# Tuning a nanobody against an ArsR family regulator

The surface this nanobody covers consists of a helix end, the loop that follows it, and neighbouring helical stretches bearing leucine and lysine. It belongs to an ArsR family transcriptional regulator from Desulfovibrionaceae, and the starting binder meets it through CDR3.

Target sequence: MHLMEQLAERLKGLSDPTRLRLLALLDCGELCICDLMEALSLPQSKVSRHMSFLKKSGWVTSHRKGKWVYYTLADPDDQLQVAILTTLREYLPNLAVGAEDHERLKQYLKIKNADSCG

Starting nanobody: DVQLVESGGGLVQPGGSLRLSCAASGRTIRYLVMGWFRQAPGKEREFVVAINSGNRTEDAVSLEGRFTISRDNAKNTVYLQINSLRPEDTAVYYCASRGGPSLELVEFPQLYQYWGQGTLVTVSS

Predicted structure:
């Protein structure tokens, strides 16, 4: 039995500045790949790789709407996961890089088509 | 999946008040952000007010505090109290939900995952 190893693998999902920024953005609701790319100013391949890691680690889920993939935070059935996400929500928006990410997302949401990604 | 059904719309006189309801099913709203939007004829959908899981609220500044959201987790229902109704409040009112408990960017309908069909509020002139 490797419950401690499973926890360690889950926490590895958070051990990256880009993935922490992605989680902070998803705290605002459902976002598609283009939203995340604009907010972080990163190419699709890099965002997709990190999102795959976060999905595998149990932090995010995805679903398809039309031809686009949308992401949300995973449902909190795990009380440890809920506690960690709650703590991150308290600290991450106060970091300068987090504020810049949110501002870029806000500006992008003002100009994009309401019912599509891109 | 969350299903949202609004009710309580109708014809009201200027200066009156109205309470809209949004019944949710499929999942508890306890951990969701719930919001109200409206769409007047010929206009884009507009943010009205939202409430998070901690009962903190955010409302559109332009609506001058006339719109109050509340929720009852036991009934899995969200309410919109509209006071001092004006003819420009005539619109279809939509209930919506999203994950993530933050109240940042709540005014952006693109971030809401589930939507009701809407209920019409008409304020006579």
């Amino acid at each position: 039995m490797h419950l401690m190893e499973q926890l360690a693998e889950r926490l590895k999902g958070l051990s990256d500045p880009t993935r922490l920024r992605l989680l902070a953005l998803l705290d605002c609701g459902e976002l598609c790949i283009c939203d995340l790319m604009e907010a972080l100013s990163l190419p699709q391949s890099k965002v997709s790789r990190h999102m795959s890691f976060l999905k595998k680690s149990g932090w995010v889920t995805s679903h398809r709407k039309g031809k686009w993939v949308y992401y949300t935070l995973a449902d909190p059935d795990d009380q440890l996961q809920v506690a960690i996400l709650t703590t991150l929500r308290e600290y991450l928006p106060n970091l300068a890089v987090g504020a810049e990410d949110h501002e870029r997302l806000k500006q992008y949401l003002k100009i994009k088509n309401a019912d599509s990604c891109g | 999946d969350v299903q949202l059904v609004e009710s309580g719309g109708g014809l009201v006189q200027p200066g009156g008040s109205l309470r809209l309801s949004c019944a949710a099913s499929g999942r508890t709203i306890r951990y969701l952000v719930m919001g109200w939007f409206r769409q007047a004829p010929g206009k884009e959908r507009e943010f009205v007010v939202a409430i998070n899981s901690g009962n903190r609220t955010e409302d559109a500044v332009s609506l001058e505090g006339r719109f109050t959201i509340s929720r009852d987790n036991a009934k899995n229902t969200v309410y919109l109290q509209i006071n001092s109704l004006r003819p420009e409040d005539t619109a279809v009112y939509y209930c919506a939900s999203r994950g993530g408990p933050s109240l940042e960017l709540v005014e952006f309908p693109q971030l809401y995952q589930y939507w009701g069909q809407g209920t019409l509020v008409t304020v006579s002139s």

All structures and outcomes here are computed predictions, plausible but never checked by measurement. Each mutant is built on and compared with the working design, the best so far. Numbering is sequential along each chain, rather than Kabat or IMGT.

## L105Y+F108Y

Binder Leu105 sits against the target's Cys28, Leu105 and Lys106, while binder Phe108 lies across target Lys106, Leu109 and Lys110. Turning both into tyrosine is predicted to weaken binding greatly. No reliable pose emerges. The hydroxyls may be costly to bury, but neither mutation can be blamed individually.

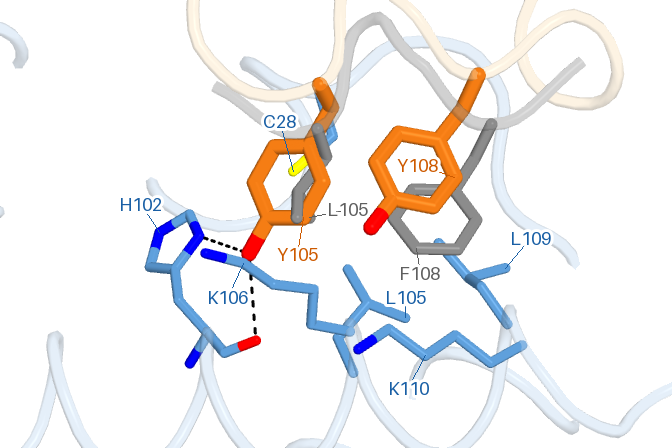
L105Y+F108Y, with old side chains gray, new ones orange, and target residues, including Cys28, Lys106 and Leu109, blue. Here and below, any dashes link polar atoms that lie close in one sampled model; the text counts only contacts that most of the models share.

## L111I

Binder Leu111 touches target Cys28, Leu31 and Leu109, and its backbone hydrogen-bonds to that of Glu30. With isoleucine, the modelled interaction gets weaker. The binder's placement becomes uncertain; branching nearer the backbone may fit poorly in this version of CDR3.

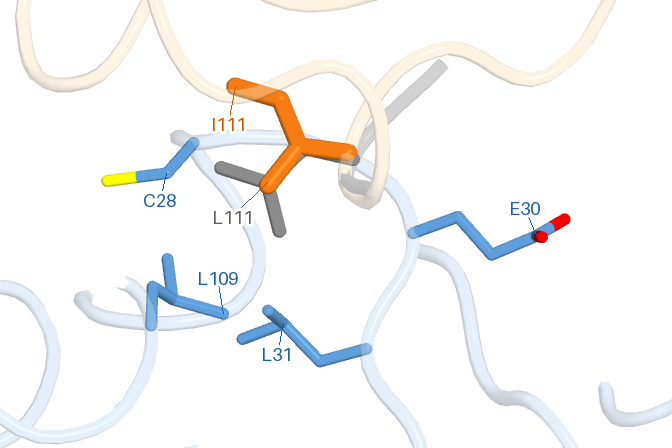
L111I beside target Cys28, Glu30, Leu31 and Leu109.

## S102I

Binder Ser102 rests on target Asp27, their backbones hydrogen-bonded. Isoleucine leaves predicted binding about the same, so serine stays. The mutant loses that bond but reaches target Arg89, possibly an even trade.

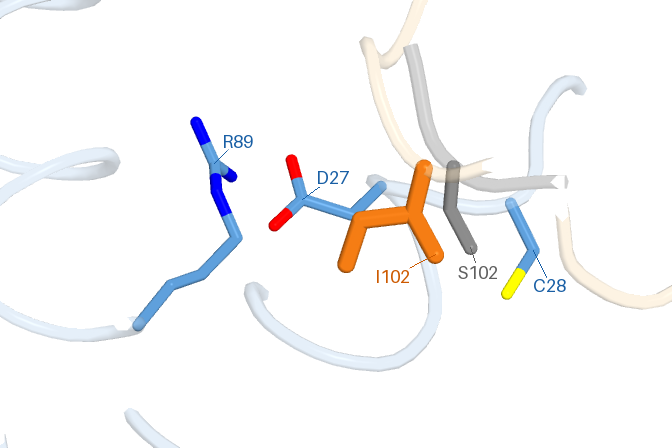
S102I with target Asp27, Cys28 and Arg89.

## L105E

Glutamate replaces binder Leu105, which contacts target Cys28, Leu105 and Lys106. This mutant is predicted to bind far more weakly. It has no dependable pose, and burying a charge probably costs more than the nearby lysine can repay.

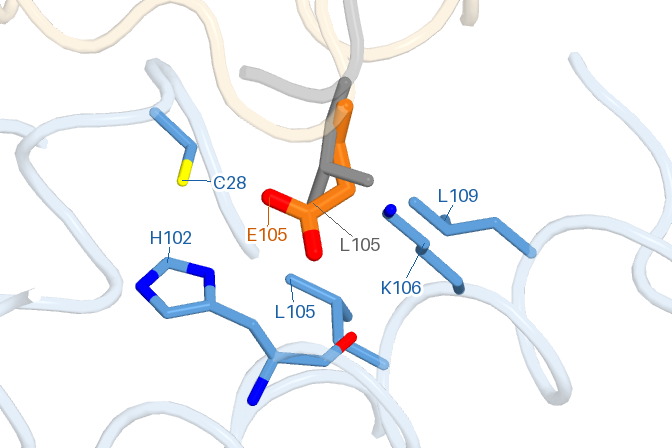
L105E among target Cys28, Leu105 and Lys106.

## E104M+L105I

Binder Glu104, which only grazes target Cys28 and His102, becomes methionine, and its closely packed neighbour Leu105 becomes isoleucine. The modelled interaction gets much weaker, with no trustworthy placement. Position 105 may need leucine's shape as well as its hydrophobicity, though the methionine could also be responsible.

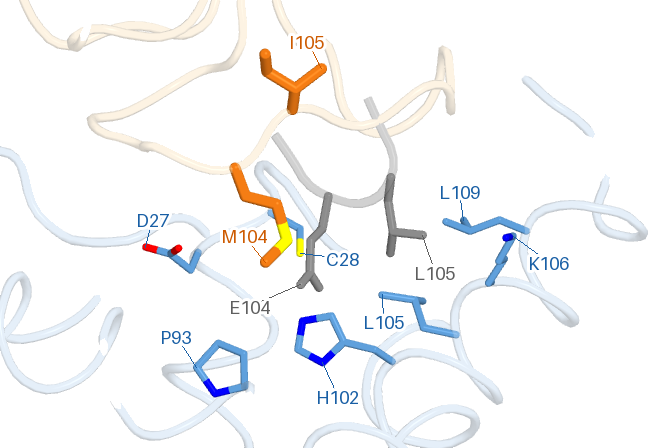
E104M+L105I overlaid on the earlier design's pose, near target Cys28, His102 and Leu105.

## L105Q

This mutation puts neutral glutamine where binder Leu105 meets target Cys28, Leu105 and Lys106. It is predicted to weaken binding sharply and leaves the pose unresolved. Charge alone therefore seems not to explain the glutamate result; losing leucine's nonpolar fit is the likelier common cause.

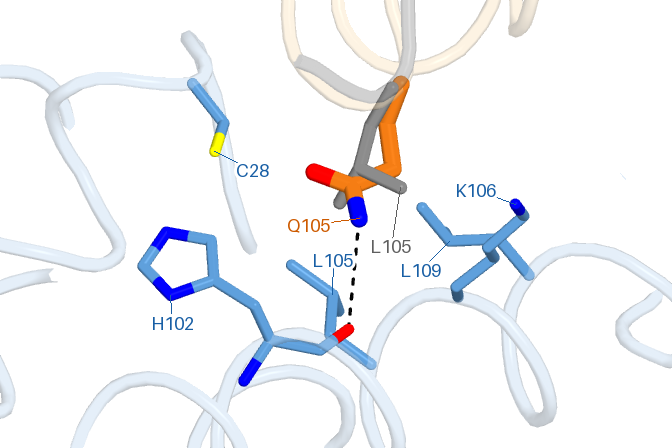
L105Q facing target Cys28, Leu105 and Lys106.

## R98I+F108V

Binder Arg98 lies against target Cys28 and Gly29, hydrogen-bonding to the Cys28 backbone, and binder Phe108 covers target Lys106, Leu109 and Lys110. With isoleucine and valine in their places, the nanobody is predicted to bind much more weakly, so the starting sequence remains the working design. Shorter side chains may leave gaps, but there is no firm pose to confirm this.

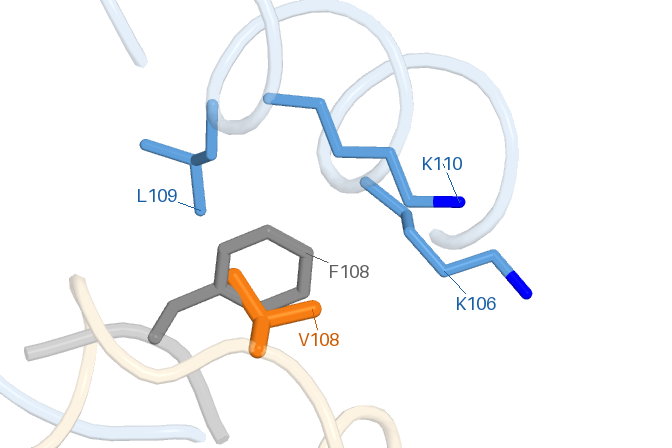
F108V next to target Lys106, Leu109 and Lys110.

## P101A+L111I

Binder Pro101, touching target Arg89, becomes alanine, while binder Leu111, against target Cys28, Leu31 and Leu109, becomes isoleucine. The pair is predicted to strengthen binding, and both mutations enter the working design.

Ala101 keeps the Arg89 contact and adds hydrogen bonding from its backbone to target Asp27. Ile111 retains the backbone bond to target Glu30 but loses leucine's packing. Binder Tyr31 and Ser102 also pick up target Asp75 and Cys28, respectively. Since L111I alone is unfavorable, alanine probably drives the gain, perhaps by supplying the backbone NH that proline lacks.

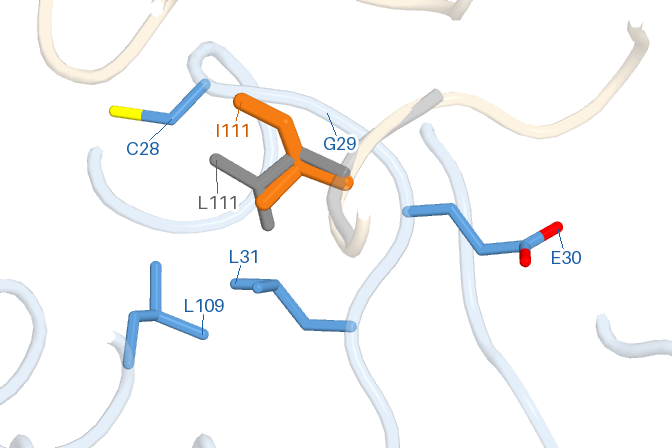
L111I with target Cys28, Gly29, Glu30, Leu31 and Leu109.

## Y31W

In CDR1, binder Tyr31 leans on target Asp75 and Pro76. Tryptophan makes little difference to predicted binding and is not kept. It holds those contacts and extends to target Val82, so extra contact need not bring a benefit.

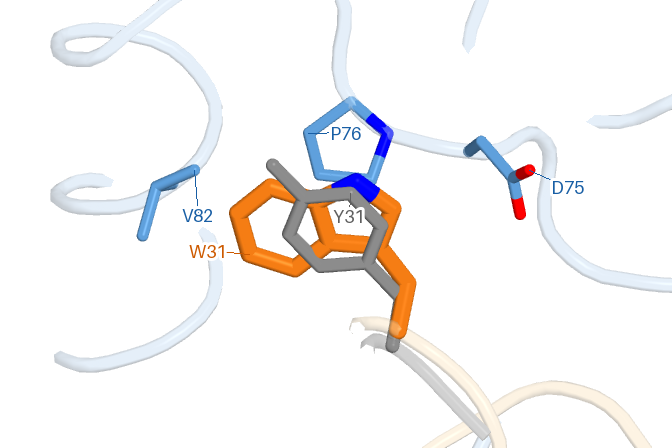
Y31W beside target Asp75, Pro76 and Val82.

## G99Q+E104L

Binder Gly99 just brushes target Asp27, Cys28, Gly29 and Thr72, while binder Glu104 now rests on target His102. With glutamine and leucine, respectively, the modelled interaction gets stronger, and both are carried forward.

Gln99 hydrogen-bonds to target Thr72 and the Leu73 backbone, and fits against Leu73 and Pro76. Leu104 stays on His102. Binder Arg27 and Leu32 gain target Pro76, and binder Tyr31 trades target Asp75 for Val82. Filling the space beside glycine is a plausible explanation, although the mutations are not tested separately.

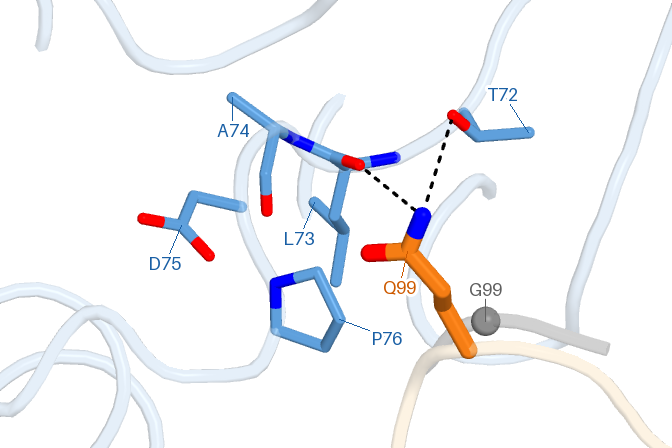
G99Q along target Thr72 through Pro76.

## T28S

Binder Thr28, in CDR1, makes only glancing contact with target Asp77. Serine leaves the modelled interaction essentially unchanged and is not adopted. Its contact is equally marginal, suggesting that threonine's methyl group contributes little.

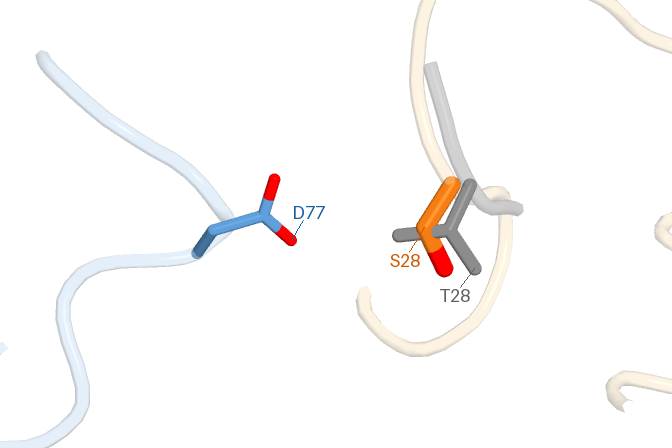
T28S near target Asp77.

## R98K+L104G

Binder Arg98, which touches target Cys28 and hydrogen-bonds to the Asp27 and Cys28 backbones, becomes lysine; binder Leu104, on target His102, becomes glycine. Predicted binding holds about level, and the working design stands.

Lysine reproduces arginine's contacts. Glycine nearly lets go of His102, which binder Leu105 now meets. This hints that the side chain at 104 is dispensable.

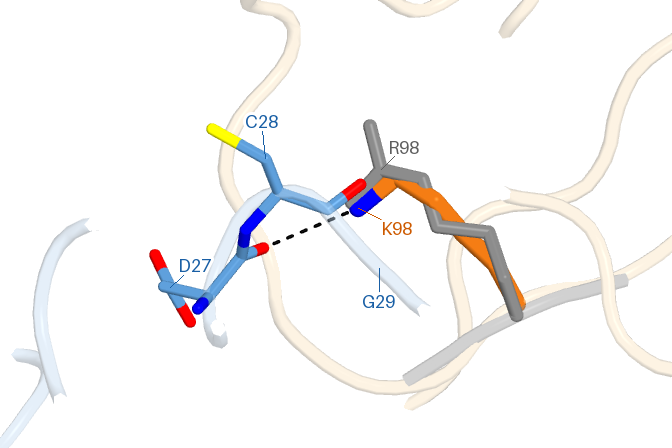
R98K with target Asp27, Cys28 and Gly29.

## S102R

Binder Ser102 now nestles against target Asp27 and Cys28, hydrogen-bonding to Asp27 through its backbone. Arginine here is predicted to weaken binding severely, so serine stays.

The mutant loses part of the bonding to Asp27, but bonds to the target's Ala24 backbone and touches Arg89. These contacts do not readily explain so large a loss. Repulsion from Arg89 is one possibility, consistent with uncharged isoleucine being tolerated earlier.

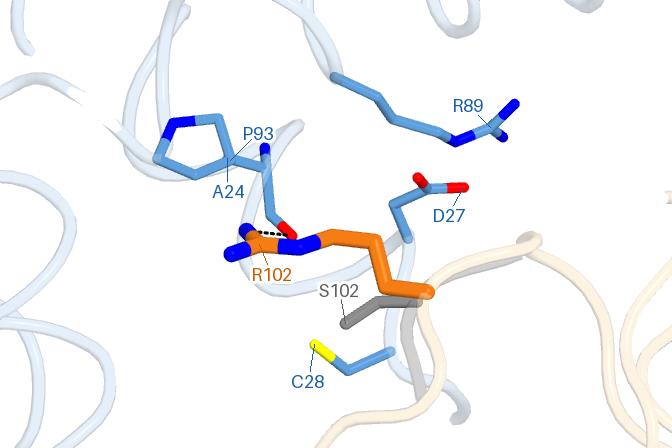
S102R among target Ala24, Asp27, Cys28 and Arg89.

## R98F

Phenylalanine replaces binder Arg98, which sits on target Cys28 and donates hydrogen bonds to the Asp27 and Cys28 backbones. The mutant is predicted to bind more tightly and becomes the working design.

The ring gives up those bonds and covers target Cys28 and Gly29. Binder Arg27 shifts from target Pro76 to Asp75, and binder Leu32 leaves Pro76. Binder Gln99 gains target Ala74 but loses its bond to Leu73, while binder Gln110 meets target Leu109. A flat ring may suit the backbone exposed at glycine, though these rearrangements could also contribute.

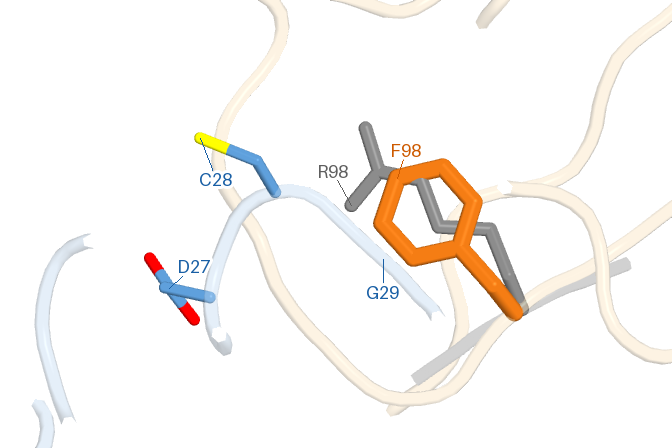
R98F beside target Asp27, Cys28 and Gly29.

## R27S

Binder Arg27, in CDR1, forms a salt bridge with target Asp75. Swapping in serine has no appreciable effect on predicted binding, and arginine is retained. Serine scarcely reaches Asp75, so the bridge appears to add little, perhaps because water competes for both charges.

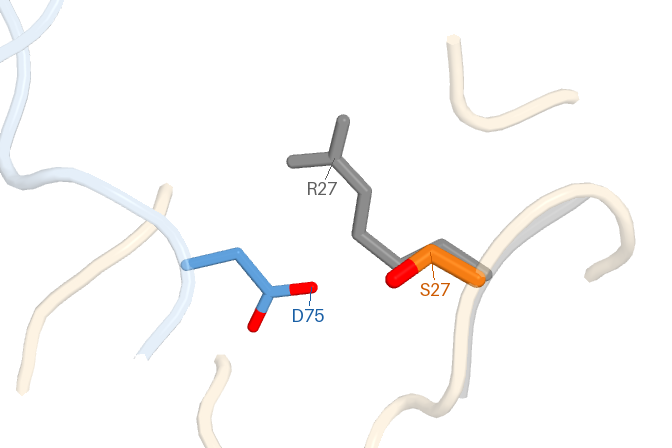
R27S near target Asp75.

## The resulting design and what this target wants

The best design carries R98F+G99Q+P101A+E104L+L111I. It is predicted to bind far more tightly than the start, with a confidently modelled interface.

Final sequence: DVQLVESGGGLVQPGGSLRLSCAASGRTIRYLVMGWFRQAPGKEREFVVAINSGNRTEDAVSLEGRFTISRDNAKNTVYLQINSLRPEDTAVYYCASFQGASLLLVEFPQIYQYWGQGTLVTVSS

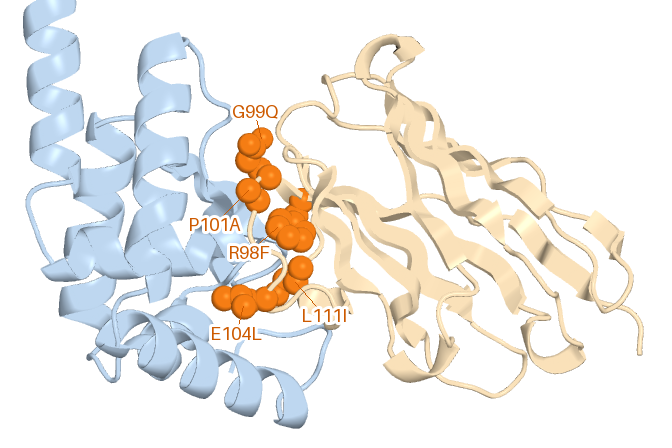
The whole final complex, with the target pale blue, the binder pale orange and side chains that differ from the start as orange spheres.

The predictions favor a CDR3 that hydrogen-bonds to target Asp27 and Glu30 through the backbone at binder positions 101, 102 and 111, while laying nonpolar side chains along the target's Leu105 to Lys110 helix. Leucine at binder 105 is the clearest preference. Binder Phe108 is also worth keeping, though it is only ever changed alongside another residue.

They further favor an aromatic ring at binder 98, alanine over proline at 101, and Gln99, introduced with Leu104, reaching toward target Leu73. Binder positions 27, 28, 31 and probably 104 look more forgiving. They disfavor polar side chains at 105, arginine at 102, and Ile111 while Pro101 remains.